Q: The target is a blue (type 1) copper domain-containing protein from Acetobacteraceae, possibly a single domain of it: MSLPPMRRRELFAGAALTLAVIPAARAATARIVIDDYAFQPMELRIAAGTAVTWENRDSSPHNVVSSATPRVFRSRTMGTGEGFSFTFAEPGTYRYFCSLHPHMQAVVMVT

The starting antibody Fv, numbered sequentially along its heavy (H:) and light (L:) chains, is: VH: EVQLVQSGAEVKKPGSSVKVSCKASGYTFTDYLIHWVRQAPGQGLEWIGYIIPEDGITKYAQKFQGRVTLTSDKSTSTAYMELSSLRSEDTAVYYCARGGDTGLDFRVWGQGTTVTVSS VL: DIQMTQSPSSLSASVGDRVTITCRASEHIRNYLSWYQQKPGKVPKLLIYNANKLAEGVPSRFSGSGSGTDFTLTISSLQPEDVATYYCQHDSKDPLTFGQGTRLEIK

A: All structures and binding changes here are computed predictions, not measurements.

Q: The first step makes two replacements in CDR-H3, H:G103R and H:L104I. Would this variant be preferred over the starting design, our reference?

A: No, the reference is predicted to bind far better. There, H:Leu104 rests against the target's Pro102, while H:Gly103 grazes Pro102 and His103. Arginine may be too bulky to stand in for glycine, but the variant cannot be placed reliably on the target, so the cause is uncertain.

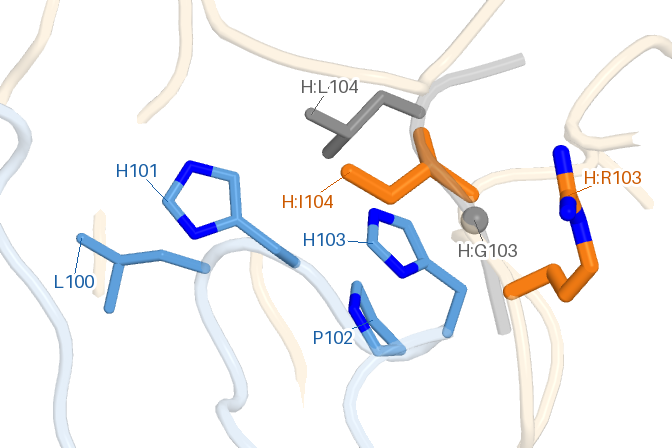
H:G103R and H:L104I near Leu100, His101, Pro102 and His103, with old side chains gray, new ones orange and target residues blue. Each close-up shows one of several predicted models, with close polar atoms joined by dashes; the discussion ignores those that don't recur across predictions.

Q: Is H:E54F with H:T102S an improvement or a regression?

A: A predicted improvement, and the pair enters the reference. In CDR-H2, H:Glu54 has no lasting contact, whereas H:Phe54 lies against target Arg74 and Arg76. Aromatic rings stack well with arginine, which may explain the gain, though neither replacement is tested alone. H:Ser102, like the threonine, only brushes the target. Elsewhere, H:Asp31 gains a backbone hydrogen bond to target Arg71, H:Leu33 and H:Asp101 settle against target Ser99 and Phe97 respectively, and H:Leu104 eases away from target Pro102.

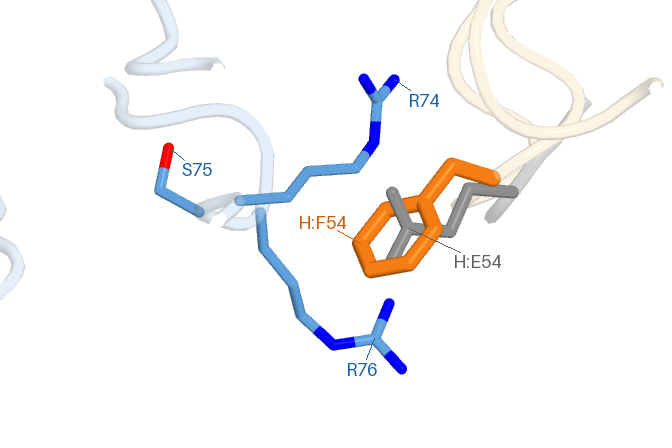
H:E54F beside target Arg74, Ser75 and Arg76, with the old binder overlaid on the new pose.

Q: How does L:N31F with L:S92E compare with the reference in affinity?

A: Its predicted affinity falls far short. Neither residue at L:31 holds a contact, and L:92 only skims target Tyr37 either way. The loss may be indirect: H:Leu104 regains its packing on target Pro102, but the backbone hydrogen bonds from H:Gly103 to that proline and from L:Asp94 to target Tyr37 disappear.

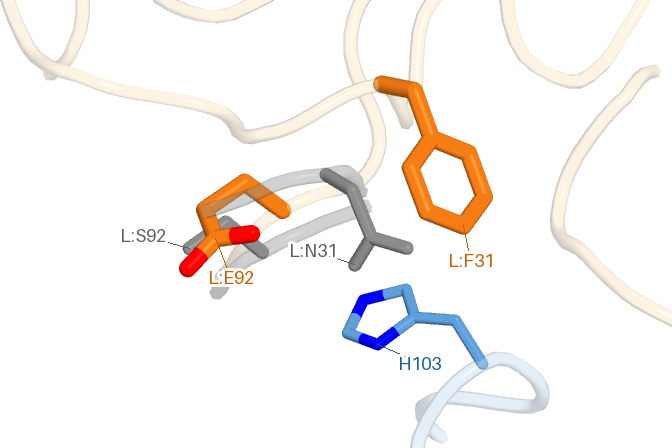
L:N31F and L:S92E, shown with target His103.

Q: Do H:I57R and H:G103K make the binder stickier?

A: No, it is modelled as far less sticky. H:Arg57 leans on target Thr77 just as isoleucine does. H:Lys103, however, gives up glycine's backbone-to-backbone hydrogen bond with target Pro102 and finds no stable partner, and H:Asp31 loses its salt bridge to target Arg71. Extra positive charge may suit this arginine-rich site poorly.

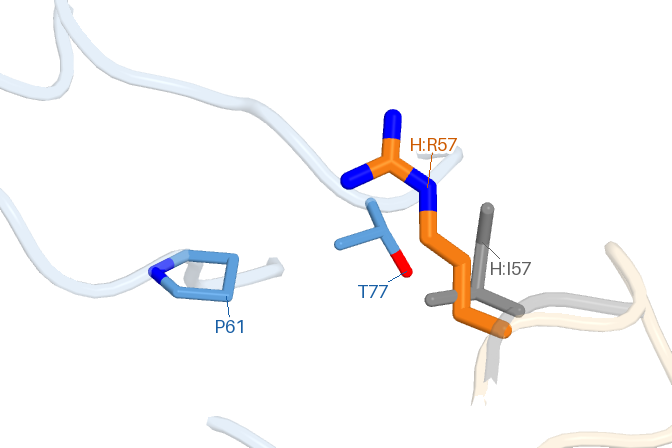
H:I57R beside target Pro61 and Thr77.

Q: Compare H:D55A plus L:N50I with the reference: which binds more tightly?

A: The reference, by a wide predicted margin. H:Asp55 hydrogen-bonds to both the backbone and side chain of target Thr77. Alanine's methyl group can do neither, and merely brushes target Glu82. L:Ile50 gains packing against target Pro102, but the antibody sits in a different pose, suggesting that the aspartate helps hold it in position.

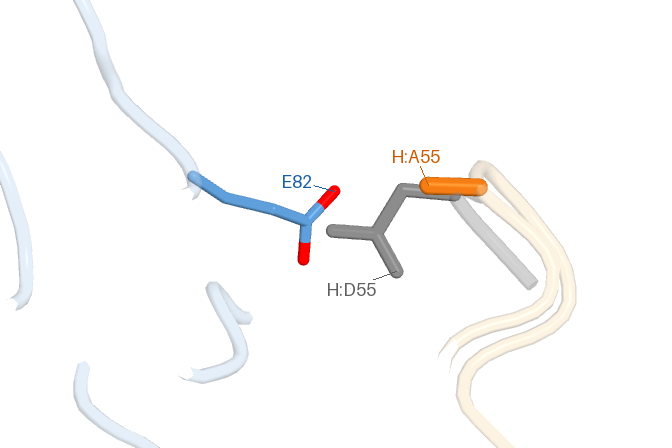
H:D55A near target Glu82, with the old binder overlaid on the new pose.

Q: Would L:N31Q with L:D91T be preferred for engaging the target?

A: No, the reference is expected to bind better. L:31 still has no steady partner. In CDR-L3, L:Asp91 both hydrogen-bonds to and presses against target His103, while threonine offers only a backbone hydrogen bond. L:Ser92 adds another to that histidine, apparently too little to compensate, and H:Asp101 leaves target Phe97.

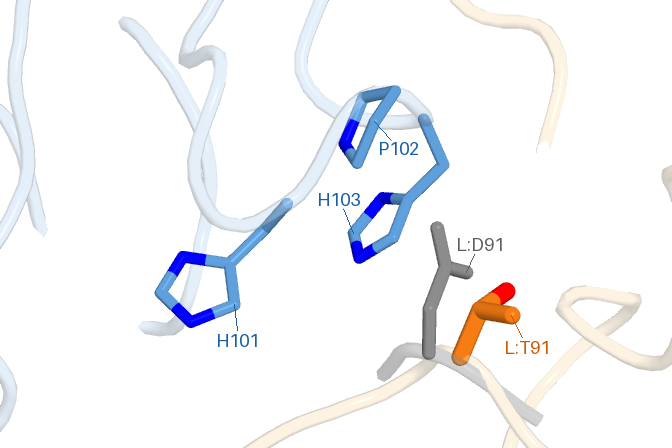
L:D91T beside target His101, Pro102 and His103.

Q: In terms of binding, is H:I57Y alone an improvement or a regression?

A: A large predicted improvement, and this becomes the reference. Isoleucine at this CDR-H2 position rests on target Thr77, while tyrosine covers both Thr77 and Pro61. Its broad aromatic face probably suits the proline ring, a common pairing in proteins. The gain comes despite the loss of the L:Asp94 backbone hydrogen bond to target Tyr37.

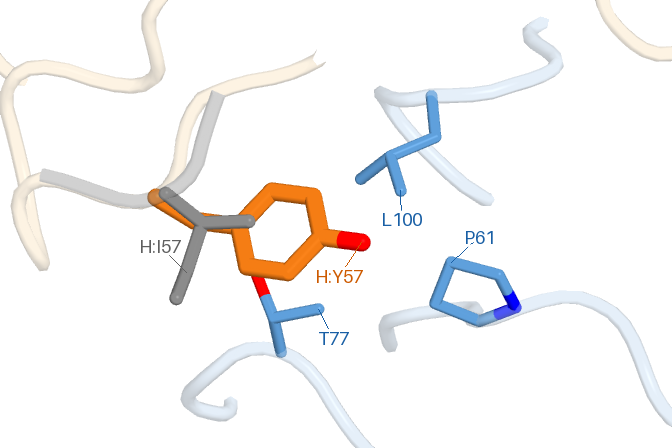
H:I57Y with target Pro61, Thr77 and Leu100.

Q: How does the affinity of H:Y57E with H:G103T compare?

A: It is computed to fall well below the reference. H:Glu57 hardly reaches target Pro61 and no longer covers Thr77, while H:Thr103 stays at the fringe, as glycine does. H:Asp31 also loses bonds to target Arg71 and Arg74. Removing the ring is a plausible cause, but this step cannot separate the two replacements.

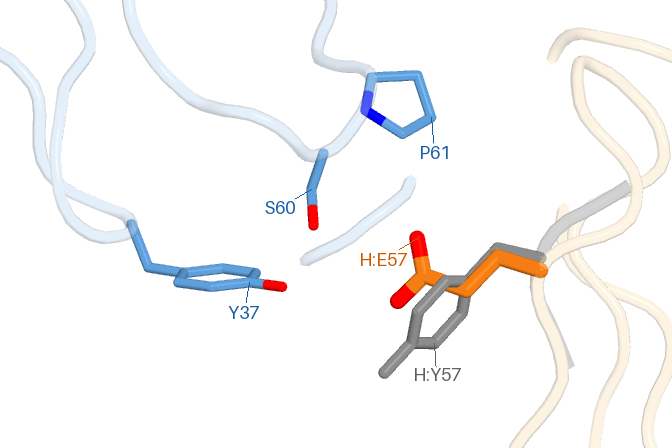
H:Y57E near target Tyr37, Ser60 and Pro61, with the old binder overlaid on the new pose.

Q: Does H:G100L with L:D91L make it stickier?

A: No, much less sticky in the prediction. H:Gly100 lightly touches target Phe97 and Pro102, and leucine there makes no consistent contact. L:Leu91 keeps the backbone hydrogen bond to target His103 but loses aspartate's packing against it. Both replacements seem to add hydrophobic bulk without finding a surface to bury it on.

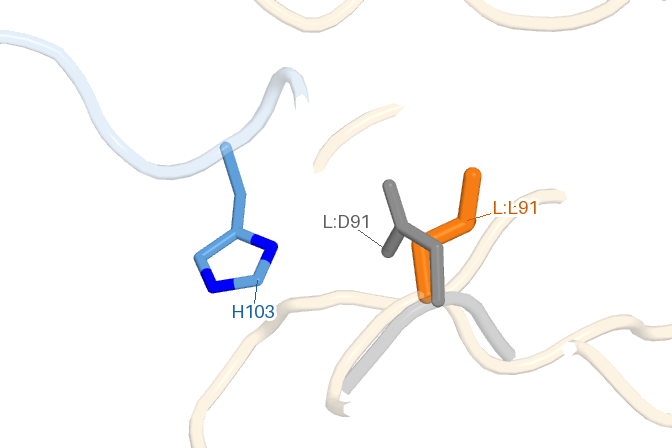
L:D91L beside target His103.

Q: Which binds more tightly, the reference or H:D31E with L:Y32S?

A: The reference is predicted to, by far. In CDR-H1, H:Glu31 keeps the salt bridges to target Arg71 and Arg74 but loses the packing and backbone hydrogen bond with Arg71. In CDR-L1, L:Tyr32 lies against target His103, which serine scarcely reaches, and L:Asp91 loses its backbone bond to the same histidine. Close fit may be suffering at both sites even though charge is preserved.

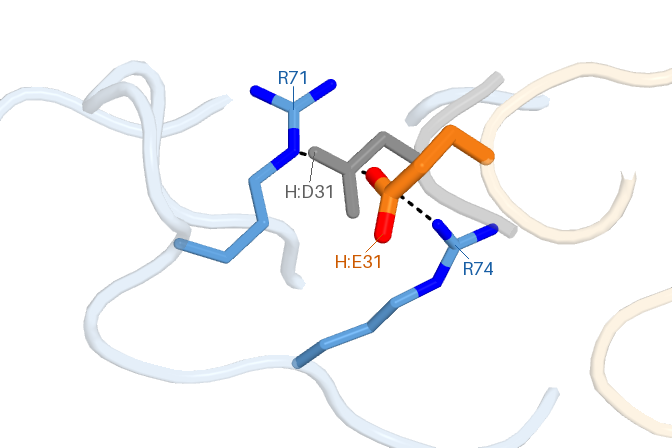
H:D31E with target Arg71 and Arg74.

Q: Would H:Y57R on its own be preferred over the reference?

A: No, modelled binding is far better with tyrosine. Arginine packs against target Thr77, hydrogen-bonds to its backbone and forms a salt bridge with Glu82. But the packing on target Pro61 goes, as does the hold of H:Asp31 on target Arg71. The new polar contacts apparently do not repay those losses.

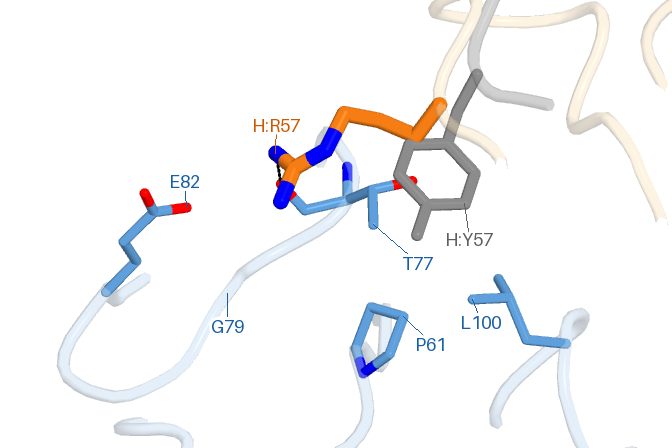
H:Y57R among target Pro61, Thr77, Gly79, Glu82 and Leu100.

Q: Is H:D55A with H:Y57D an improvement or a regression?

A: A large predicted regression. H:Ala55 loses the hydrogen bonds to target Thr77. H:Asp57 bonds to and packs against that threonine, but leaves target Pro61 uncovered, and H:Phe54 slips off target Arg76. An aspartate at H:57 seems unable to do the work of both residues.

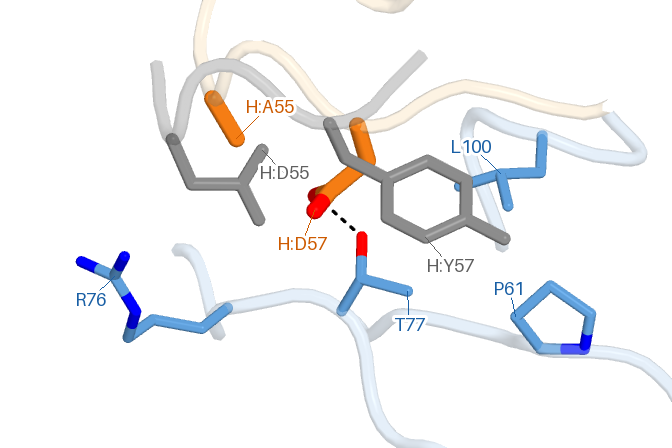
H:D55A and H:Y57D near target Pro61, Arg76, Thr77 and Leu100.

Q: How does H:F54E with H:D101E measure up in affinity?

A: It is expected to fall far short of the reference. H:Glu54 keeps contact with target Arg74 and adds a salt bridge, but lacks phenylalanine's packing on Arg76. H:Glu101 trades packing on target Phe97 and a backbone hydrogen bond to Gln105 for a salt bridge with Arg71. Charged groups must shed water to pair up, so these bridges may be worth less than what they displace.

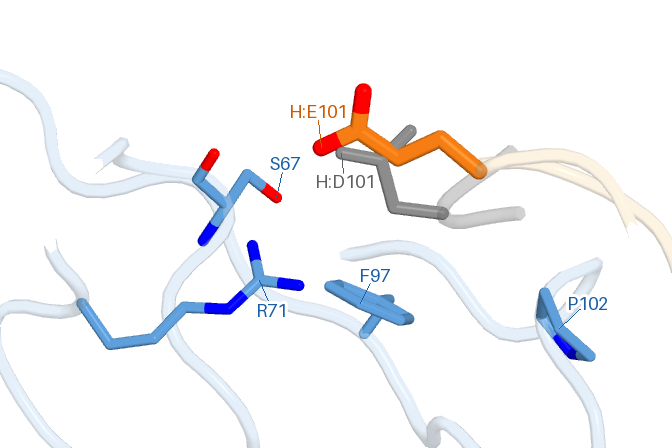
H:D101E with target Ser67, Arg71, Phe97 and Pro102.

Q: Do H:L104Q and L:S92W make the binder stickier?

A: Yes, it is predicted to be stickier, and both join the reference. H:Leu104 only skims target Pro102, whereas glutamine packs against it and hydrogen-bonds to the backbone of Ser99 and Leu100, a natural role for an amide. L:Trp92 exchanges serine's backbone bond to target His103 for aromatic packing on Tyr37. Either or both could drive the gain, which survives looser contact with target Arg71 and Arg76.

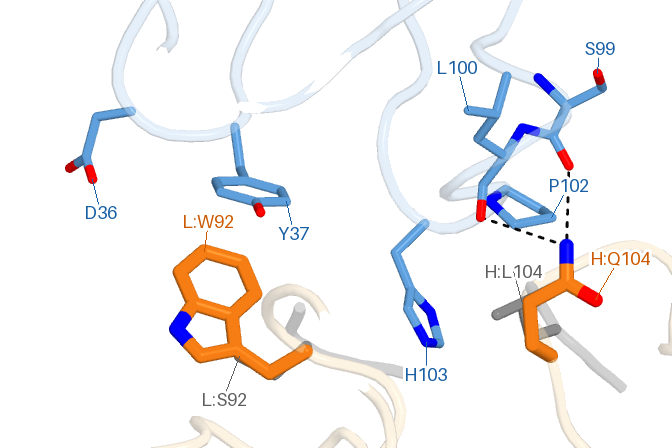
H:L104Q and L:S92W with target Asp36, Tyr37, Ser99, Leu100, Pro102 and His103.

Q: Compare H:Y57R, made on this new reference, with the reference itself: which binds more tightly?

A: The reference does, by a large computed margin. Arginine again reaches target Thr77 and Glu82 at the expense of Pro61. The pose shifts, and although H:Tyr50 and H:Ile52 move onto that proline, H:Asp31 loses its salt bridges to target Arg71 and Arg74. The tyrosine may therefore also help align the neighboring loop.

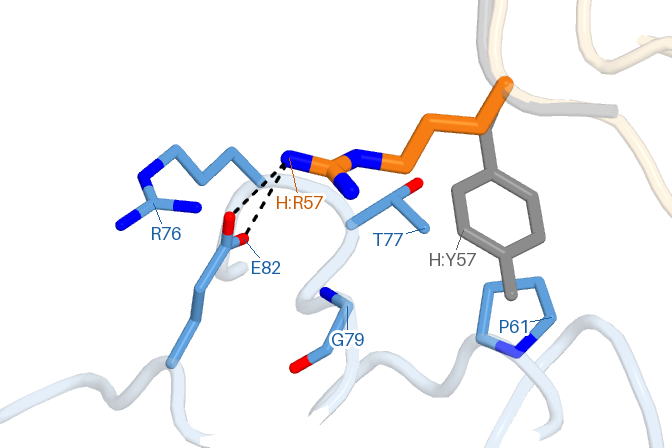
H:Y57R near target Pro61, Arg76, Thr77 and Glu82, with the old binder overlaid on the new pose.

Q: Would H:D101G with H:G103E be preferred?

A: No, they are predicted to bind about as well as the reference, which stays. Both positions start with only glancing contacts. H:Gly101 remains marginal, and H:Glu103 has no steady partner. Changes elsewhere may cancel: H:Ser102 gains packing on target Ser67, H:Asp31 swaps its salt bridge to target Arg71 for other contacts with it, and H:Leu33 and H:Gln104 let go of target Ser99.

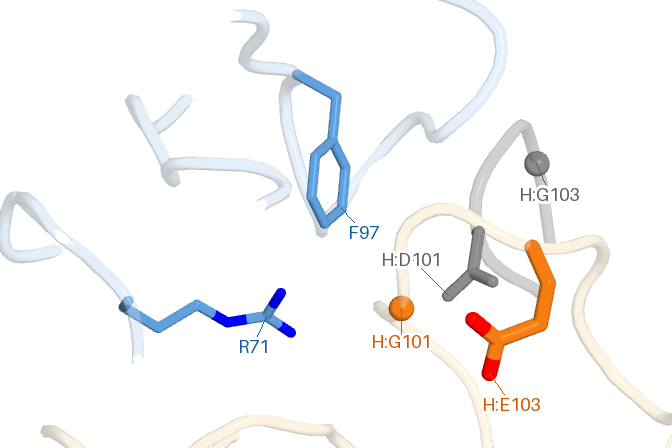
H:D101G and H:G103E near target Arg71 and Phe97, with the old binder overlaid on the new pose.

Q: Is H:G103E paired with H:D31E an improvement or a regression?

A: A large regression in predicted binding. H:Glu31 bridges to target Arg71 but loses Arg74, while H:Glu103 just grazes target Pro102. Since H:G103E is tolerated in the previous step, the longer side chain at H:31 is the likelier cause, although H:Gly101 may be what accommodates H:Glu103 there.

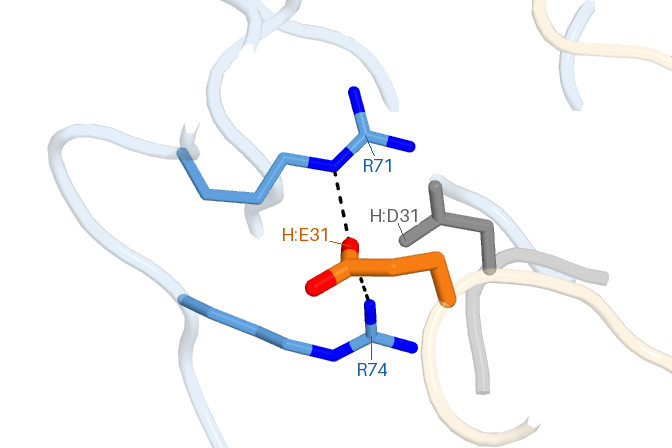
H:D31E beside target Arg71 and Arg74.

Q: How does H:F54N with L:D94P compare in affinity?

A: It trails the reference by a long way in the prediction. H:Asn54 still lies against target Arg74 and even hydrogen-bonds to it. L:Pro94, though, loses aspartate's hydrogen bond and packing with target His101, and its backbone bond to Tyr37. Proline has neither a carboxylate nor a backbone NH, which could explain this. H:Gln104 also loses its bond to target Leu100.

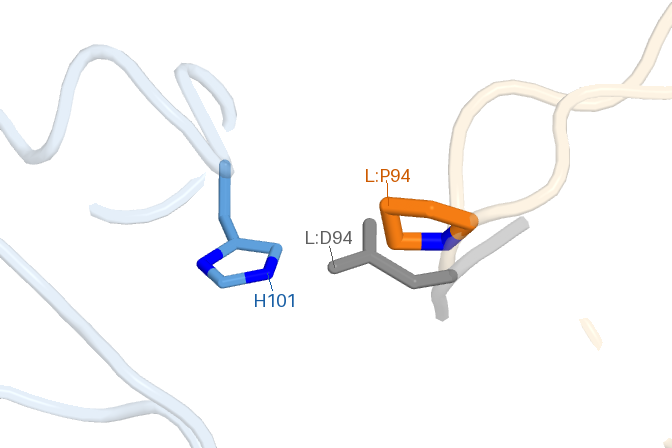
L:D94P near target His101, with the old binder overlaid on the new pose.

Q: Which design comes out best overall?

A: The one carrying H:E54F, H:I57Y, H:T102S, H:L104Q and L:S92W. It has a confidently modelled interface and is predicted to bind far better than the start: VH: EVQLVQSGAEVKKPGSSVKVSCKASGYTFTDYLIHWVRQAPGQGLEWIGYIIPFDGYTKYAQKFQGRVTLTSDKSTSTAYMELSSLRSEDTAVYYCARGGDSGQDFRVWGQGTTVTVSS VL: DIQMTQSPSSLSASVGDRVTITCRASEHIRNYLSWYQQKPGKVPKLLIYNANKLAEGVPSRFSGSGSGTDFTLTISSLQPEDVATYYCQHDWKDPLTFGQGTRLEIK

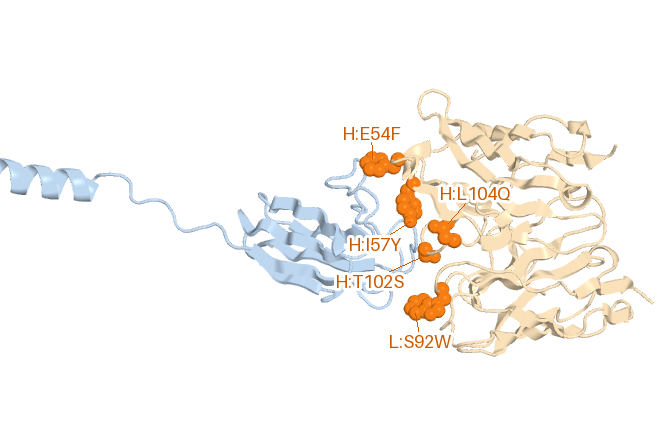
The whole final complex, with the target pale blue, the binder pale orange and side chains that differ from the start as orange spheres.

Q: What does this target want from a binder?

A: The predictions most clearly favor tyrosine at H:57, spanning target Pro61 and Thr77. On the evidence of paired replacements, they also favor aromatic rings at H:54 against target Arg74 and at L:92 against target Tyr37, and a glutamine at H:104 that reaches the backbone of target Ser99 and Leu100.

They favor keeping the short aspartates: H:Asp31 for target Arg71 and Arg74, H:Asp55 for Thr77, L:Asp94 for His101 and L:Asp91 for His103, which L:Tyr32 also covers.

They disfavor charge at H:57, removing those hydrogen-bonding groups, and giving up ring packing to gain a salt bridge. Larger residues at H:Gly100 and H:Gly103 bring no predicted benefit in any combination tried, so glycine is the safer choice at both.